The starting design is a 74-residue minibinder with four helices, set against the DUF6883 domain-containing protein from Verrucomicrobia subdivision 6.

Target sequence: MSSHDWQIEKSKITDYLLNERHPQGKAKALWFQSHGFHRKKWRVLLNSIRALLENRESEVMTNSPFGCRIVIRGTIPTPQGNPVRIITVWQRDRQTLAPRLITAYPDRR

Starting binder sequence: QKYYEYAHQMPQEEFEKLRKELKEILAERGYTISDEEAEELMHVVVPEEFYMLLEEKGIEKAADYVEEVYRKVQ

The two are predicted to dock like this:
Amino acid sequence: MSSHDWQIEKSKITDYLLNERHPQGKAKALWFQSHGFHRKKWRVLLNSIRALLENRESEVMTNSPFGCRIVIRGTIPTPQGNPVRIITVWQRDRQTLAPRLITAYPDRR
Amino acid sequence: QKYYEYAHQMPQEEFEKLRKELKEILAERGYTISDEEAEELMHVVVPEEFYMLLEEKGIEKAADYVEEVYRKVQ
Repeated sequence: MSSHDWQIEKSKITDYLLNERHPQGKAKALWFQSHGFHRKKWRVLLNSIRALLENRESEVMTNSPFGCRIVIRGTIPTPQGNPVRIITVWQRDRQTLAPRLITAYPDRR
Repeated sequence: QKYYEYAHQMPQEEFEKLRKELKEILAERGYTISDEEAEELMHVVVPEEFYMLLEEKGIEKAADYVEEVYRKVQ
């Protein structure tokens, strides 16, 4: 299945990753915002994450009865110009379904 | 009681309890990790799977799962 089919929900970005009021996402939102991402321009972050899928630096899968989690590391462009390293975590419920984005955060390694 | 698929769906109190538990499990296995590393691990360790293993198979099997995930994502 092509990476173009991987699901990135608008609400994941607007309500969590770029939402500084989310109780568990606040630090992630502030970090992305400090690099020039804004909730009103949520598509910019979506496009940066899709670019990551086309240039993956690493990919690790963990399997369970509930499907698999896919951890992808890489570098993304930012609106302020300096690329940054991030980690994205994806869930694929079945091998025939496209993965969907769970979260994204800085790669400090 | 309640099983969560994603860590960011957990109420803050339950999130903090799981974070602490993962740190303790890994410490007993010889790995010292920070709160931040434990939070990152919680996005890959499926909370529902961890608690089901704990209840059905016991702490050693749940800890084996946590350690396996941790070693894969380093």

The binder's opening loop lies along target Lys12, Tyr16, Gln24, Arg69, Arg100 and Ile102. Its second helix crosses the target's strands at Val71, Val89, Thr103 and Tyr105, its third meets the loop from Ser64 to Phe66, and its fourth reaches Thr62 and Arg73. None of these binders has been made or assayed, so every structure and binding effect is a prediction. Substitutions are all in the binder, and each variant is built on and compared with the reference, the best design up to that point.

E16L replaces a first-helix glutamate that has no steady contact with the target. The variant is predicted to bind about as strongly as the starting design, which stays the reference. Leucine finds no partner either, so the loss of charge seems to matter little here.

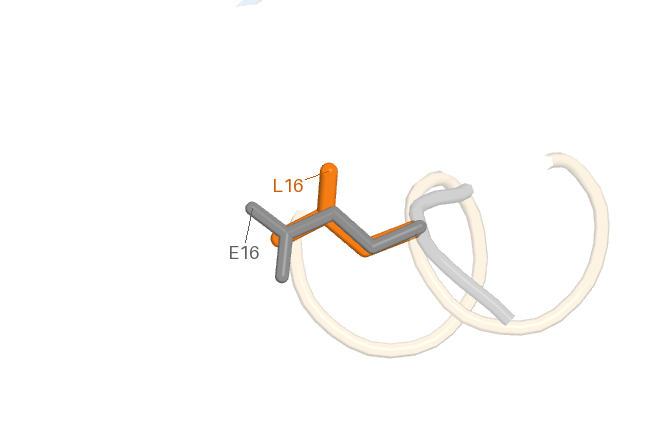
E16L, with no target residue near enough to draw; close-ups show the old side chain in gray, the new one in orange and target residues in blue. The close-ups each come from a single predicted structure, whose polar contacts are dashed; the discussion ignores those that don't recur across predictions.

H43L changes a second-helix histidine that hydrogen bonds to target Lys28, lies against Thr103 and Tyr105, and bonds through its backbone to Arg69. If tested, it is expected to come out far behind the reference, and it is dropped. The model cannot place this binder with confidence, so there are no new contacts to interpret. A branched, purely nonpolar side chain may be a poor fit for this partly polar site.

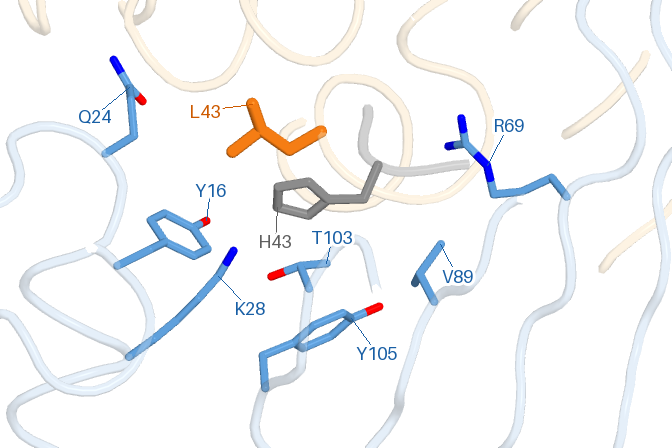
H43L with target Tyr16, Gln24, Lys28, Arg69, Val89, Thr103 and Tyr105.

Y6N acts on the opening loop, where tyrosine hydrogen bonds to target Arg100 and rests against Ile102. Predicted binding rises sharply, and this variant becomes the reference. Asn6 keeps the Ile102 contact and bonds to target Arg69 instead, while binder Glu49 gains a hydrogen bond to target Ser64. The short amide probably has the right reach for Arg69, and may let the rest of the binder settle more closely.

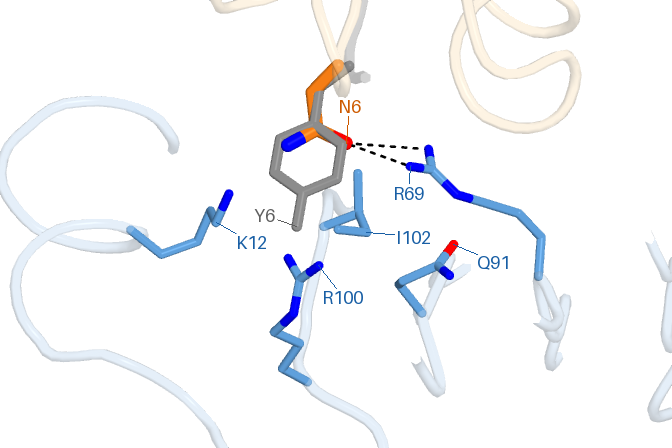
Y6N with target Lys12, Arg69, Gln91, Arg100 and Ile102.

E40L and E49K come together. In the second helix Glu40 touches target Tyr105, and in the third Glu49 bonds to target Ser64 and contacts Phe66. As far as binding goes, the pair is predicted to be detrimental, and it is set aside. Leu40 meets target Ile87, and Lys49 only leans on Ser64, without the hydrogen bond or the Phe66 contact. Binder Glu39 picks up target Tyr105 and His43 picks up Val89, but His43 loses its bond to Lys28. The lost bonds may contribute, though neither substitution can be blamed alone.

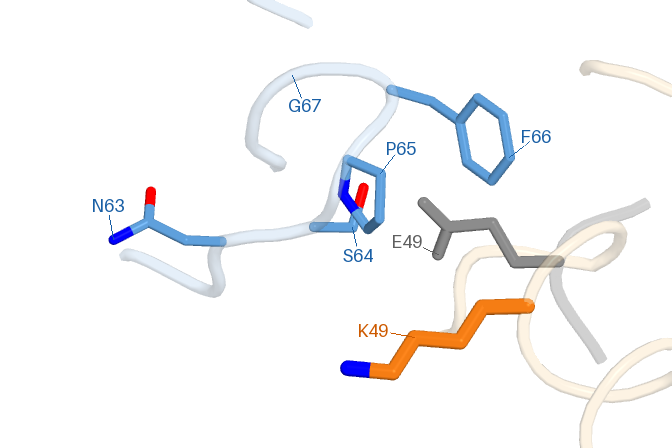
E49K with target Asn63, Ser64, Pro65, Phe66 and Gly67.

H8D replaces an opening-loop histidine that lies against target Tyr16 and hydrogen bonds to Lys12 and the backbone of Ile102. The variant is predicted to bind less strongly and is not kept. Asp8 forms a salt bridge with target Lys12 and still touches Tyr16, but the Ile102 bond disappears, as does the contact of binder His43 with target Tyr105. A charge pair apparently cannot make up for a ring that can both donate and accept hydrogen bonds.

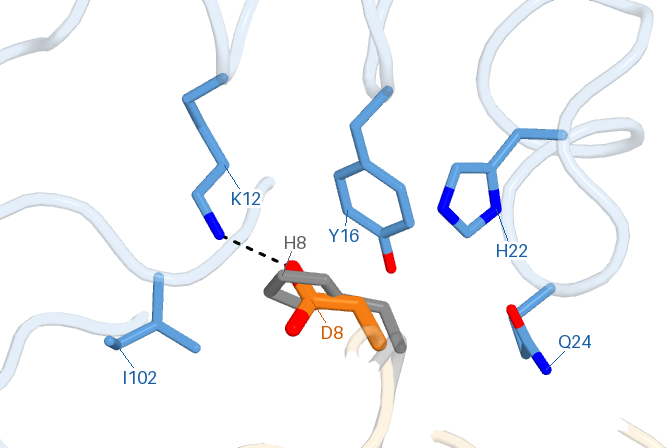
H8D with target Lys12, Tyr16, His22, Gln24 and Ile102.

E49V changes only the glutamate that bonds to target Ser64 and touches Phe66. In a test it would be expected to finish roughly level with the reference, which stands. Val49 makes no hydrogen bond but sits against target Ser64, Pro65 and Phe66. Binder Val44 gains target Thr62, while Met52 loses Phe66. Nonpolar contact with this loop seems able to stand in for the bond.

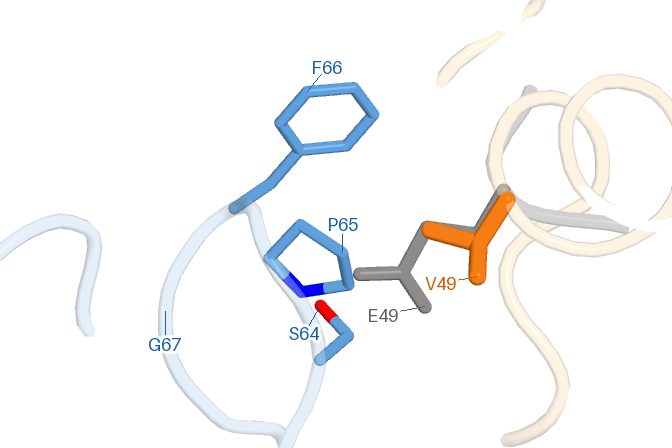
E49V with target Ser64, Pro65, Phe66 and Gly67.

N6Q lengthens the amide that meets target Arg69 and Ile102, while V44R replaces a second-helix valine seated on target Val71 and Val89. Binding drops steeply in the model, and both are discarded. Gln6 keeps Ile102 but bonds to target Lys12 in place of Arg69. Arg44 keeps Val71, leaves Val89 and bonds to Tyr105. Elsewhere, binder Val45 gains a backbone bond to target Arg69, His43 loses Tyr105, and the fourth helix shifts its contacts toward target Val60 and Val71. Either the longer amide or a large, charged residue on a nonpolar patch could be responsible.

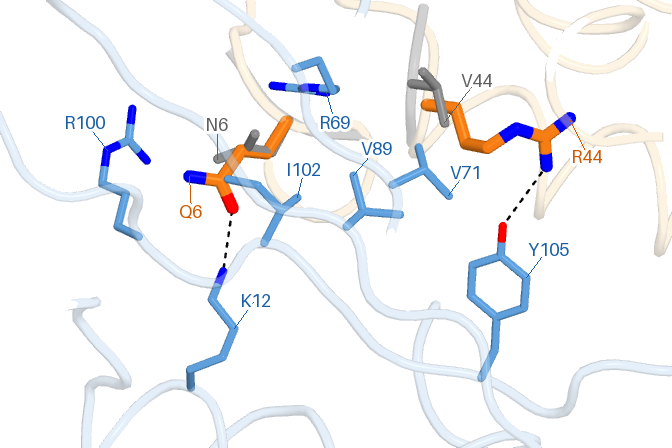
V44R and N6Q with target Lys12, Arg69, Val71, Val89, Arg100, Ile102 and Tyr105.

E5S and P11S both alter the opening loop. Glu5 forms a salt bridge with target Arg100, bonds through its backbone to Arg69 and sits near the like charge of Asp93, while Pro11 only grazes target Gln24. The pair is expected to be highly detrimental to binding and is not retained. Ser5 keeps just the backbone bond, and Ser11 still brushes Gln24. Binder Val44 loses target Val89, and Lys72 loses Thr62. Any relief from the repulsion with Asp93 seems outweighed by losing the salt bridge, the proline's stiffness, or both.

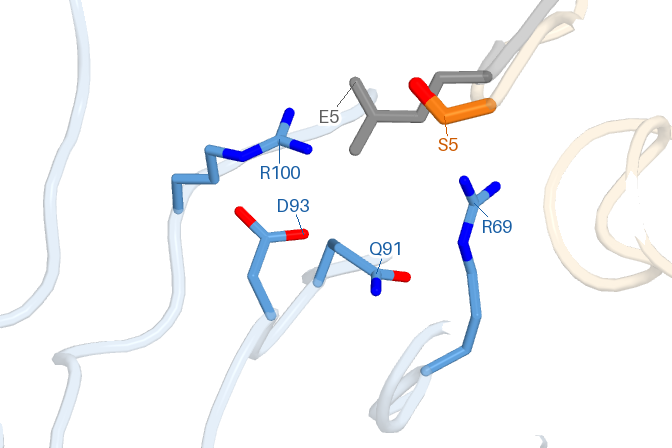
E5S with target Arg69, Gln91, Asp93 and Arg100.

Q9D, in the opening loop, and L18F, in the first helix, replace residues with no lasting target contact. This variant is predicted to bind more strongly, and it takes over as the reference. Neither new side chain engages the target steadily, although binder His8 now rests against target Ile102. The contacts do little to explain the gain, which may come indirectly from the shape of the loop or the binder's internal packing.

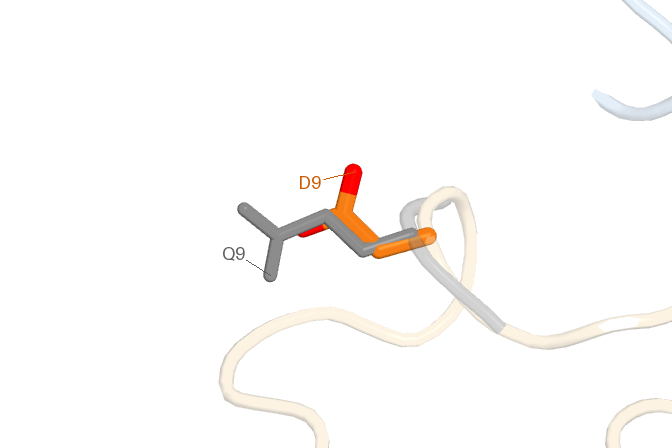
Q9D, with no target residue near enough to draw.

N6Y restores tyrosine where asparagine meets target Arg69 and Ile102, and Q12E puts a charge on a first-helix residue that hydrogen bonds to target Gln24. If tested, this variant is expected to trail the reference by a wide margin, so it goes no further. Tyr6 again bonds to Arg100 instead of Arg69, Glu12 trades its bond for contact with target Pro23, and binder His43 loses target Tyr105. This agrees with the earlier preference for Asn6, though Q12E may share the cost.

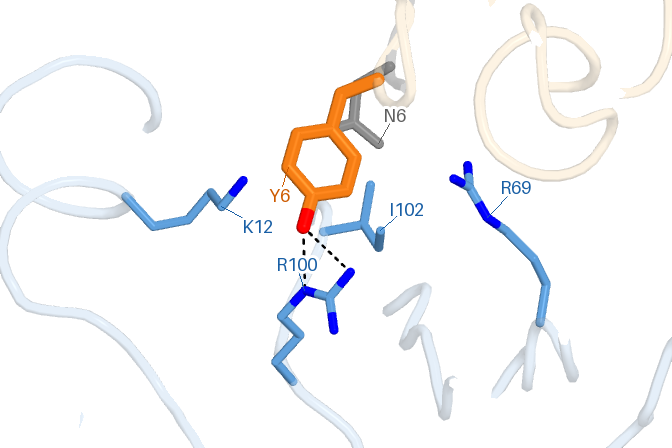
N6Y with target Lys12, Arg69, Arg100 and Ile102.

E36D shortens a second-helix glutamate that forms a salt bridge with target Arg108. With it, H43S replaces the histidine that engages target Lys28, Arg69, Thr103 and Tyr105. Modelled binding holds about steady, and the reference is unchanged. Asp36 only skims Arg108, and Ser43 retains just the backbone bond to Arg69. Neither the salt bridge nor the histidine ring appears essential. The trouble with H43L therefore probably lies in leucine's shape or nonpolar character more than in the loss of histidine.

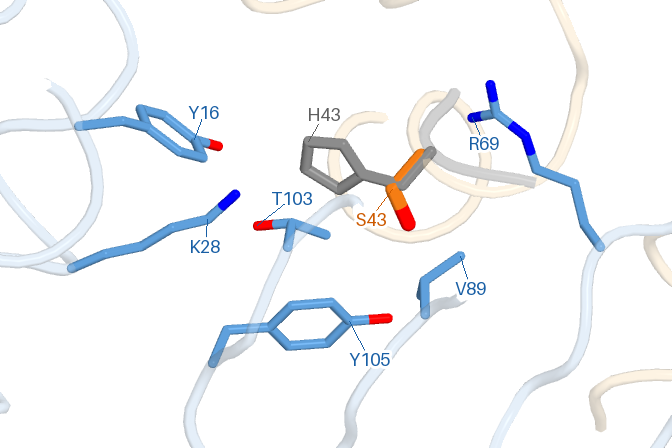
H43S with target Tyr16, Lys28, Arg69, Val89, Thr103 and Tyr105.

N6W puts a large ring in place of the asparagine at target Arg69 and Ile102, and F15T replaces a first-helix phenylalanine lying against target Gln24. For binding, the combination is predicted to be very unfavorable, and it is left behind. Trp6 spreads over target Arg69, Gln91, Arg100 and Ile102 without a hydrogen bond. Thr15 bonds to Gln24, while binder Gln12 stops doing so. The third helix adds contacts with target Pro65 and Phe66 but loses the Ser64 bond, and binder Val44 loses target Val89. Bulk at position 6 may unseat the binder, although F15T could also contribute.

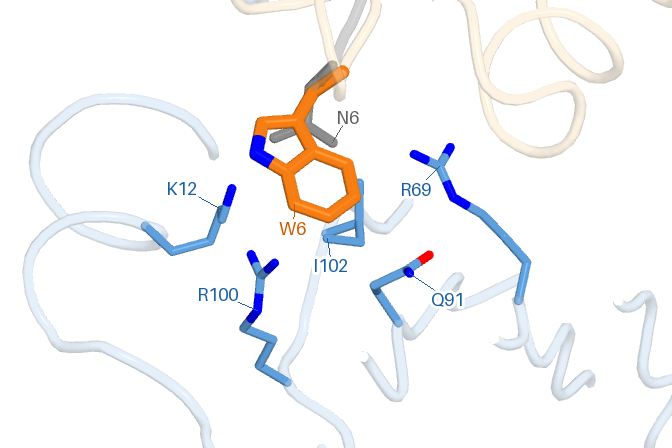
N6W with target Lys12, Arg69, Gln91, Arg100 and Ile102.

Q12K replaces the binder glutamine that bonds to target Gln24. The variant is expected to bind about as strongly as the reference and does not displace it. The lysine hardly reaches Gln24, which suggests that this bond is dispensable.

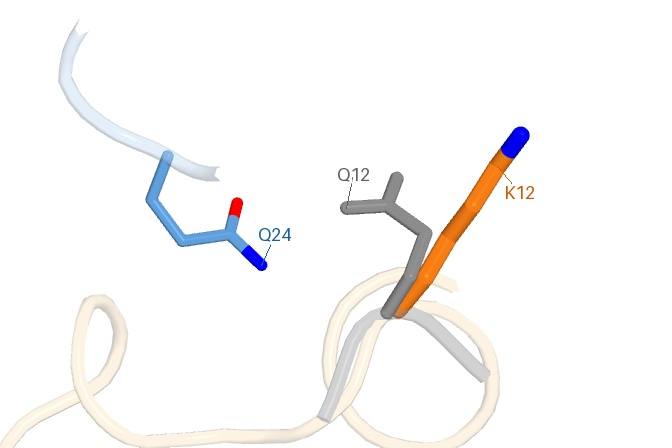
Q12K with target Gln24.

E40L is next paired with E49D. In the reference, Glu40 touches target Tyr105, and Glu49 bonds to target Ser64 and contacts Phe66. A test would be expected to put this variant ahead, and it becomes the reference. Leu40 takes over target Val71 from binder Val44, while Glu39 covers Tyr105. Asp49 keeps the Ser64 bond and lies against both Ser64 and Phe66, and binder Tyr65 also reaches Ser64. Leucine plausibly suits the nonpolar strand surface, and the shorter acid may draw the target loop closer. The contrast with E40L plus E49K points toward lysine as the earlier liability, though the references differ and neither substitution here is tried alone.

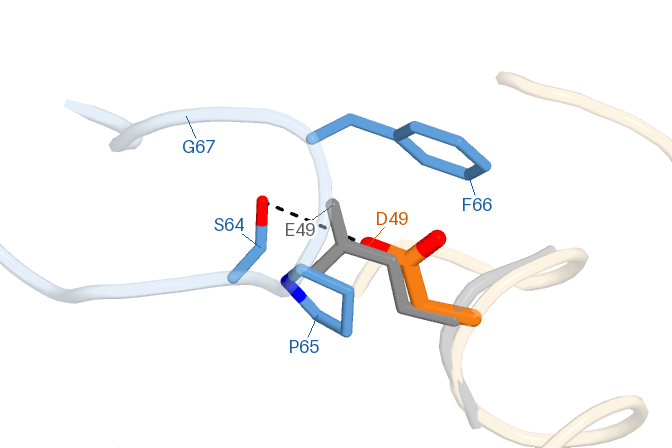
E49D with target Ser64, Pro65, Phe66 and Gly67.

M52I changes a third-helix methionine touching target Phe66, and V69I a fourth-helix valine touching target Thr62. Computed binding stays about the same, and neither is carried forward. Ile52 maintains the Phe66 contact, whereas Ile69 only brushes Thr62. These sites seem to tolerate modest changes in nonpolar shape.

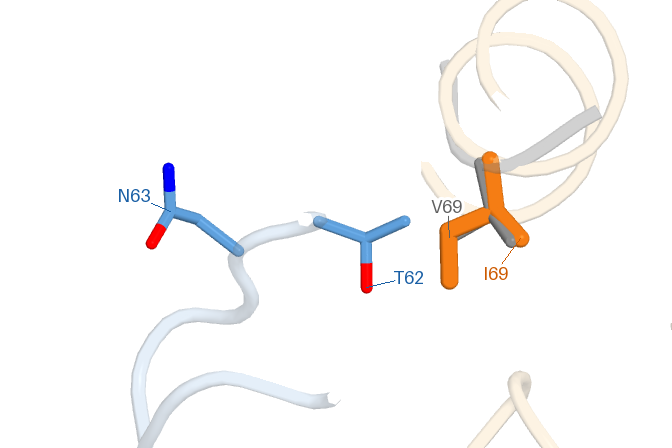
V69I with target Thr62 and Asn63.

V44N replaces the valine that now sits against target Thr62 and Val89. Its expected effect on binding is severely detrimental, and the reference stays. Asn44 makes only glancing contact with target Thr62, Arg69, Val71 and Val89, and a new contact between binder Glu36 and target Arg108 does not compensate. An amide with no hydrogen-bonding partner probably fits this largely nonpolar patch poorly, consistent with the result for the V44R-containing variant.

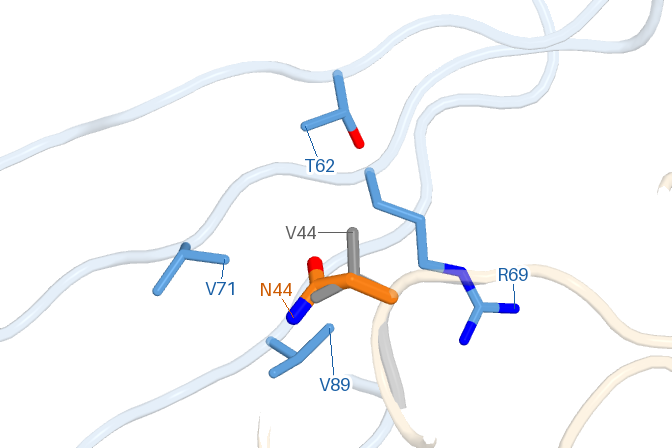
V44N with target Thr62, Arg69, Val71 and Val89.

The best design overall carries Y6N, Q9D, L18F, E40L and E49D. It is predicted to bind far better than the starting design, and its interface is modelled with confidence.

Final binder sequence: QKYYENAHDMPQEEFEKFRKELKEILAERGYTISDEEAELLMHVVVPEDFYMLLEEKGIEKAADYVEEVYRKVQ

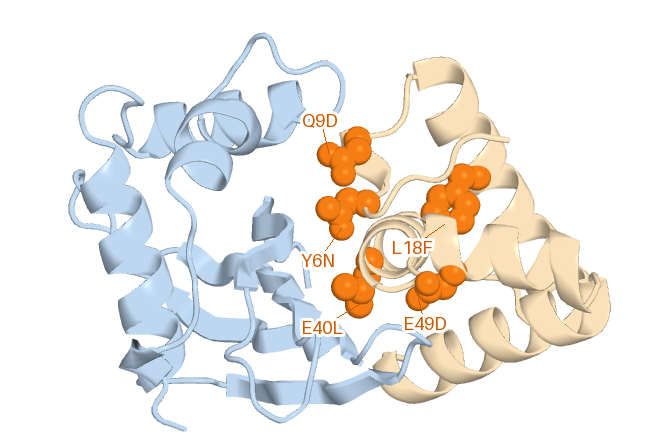
The final complex, with the target in pale blue, the binder in pale orange and side chains that differ from the start as orange spheres.

The predictions favor a binder whose opening loop makes well-placed polar contacts and whose second helix covers the target's nonpolar strand surface. The clearest preferences are a short amide at binder position 6 for target Arg69, a small nonpolar side chain at 44 for target Thr62 and Val89, and histidine over aspartate at 8 for target Lys12, Tyr16 and Ile102. Position 43 accepts histidine or, alongside E36D, serine.

Evidence from paired substitutions also favors keeping Glu5, which meets target Arg100, together with Pro11. It supports Asp9 with Phe18, and Leu40 against target Val71 with Asp49 at target Ser64 and Phe66, although valine is also tolerated at 49. Binder positions 12, 16, 36, 52 and 69 show some latitude. The predictions argue against leucine at 43, polar or charged side chains at 44, larger side chains at 6 and, less certainly, lysine at 49.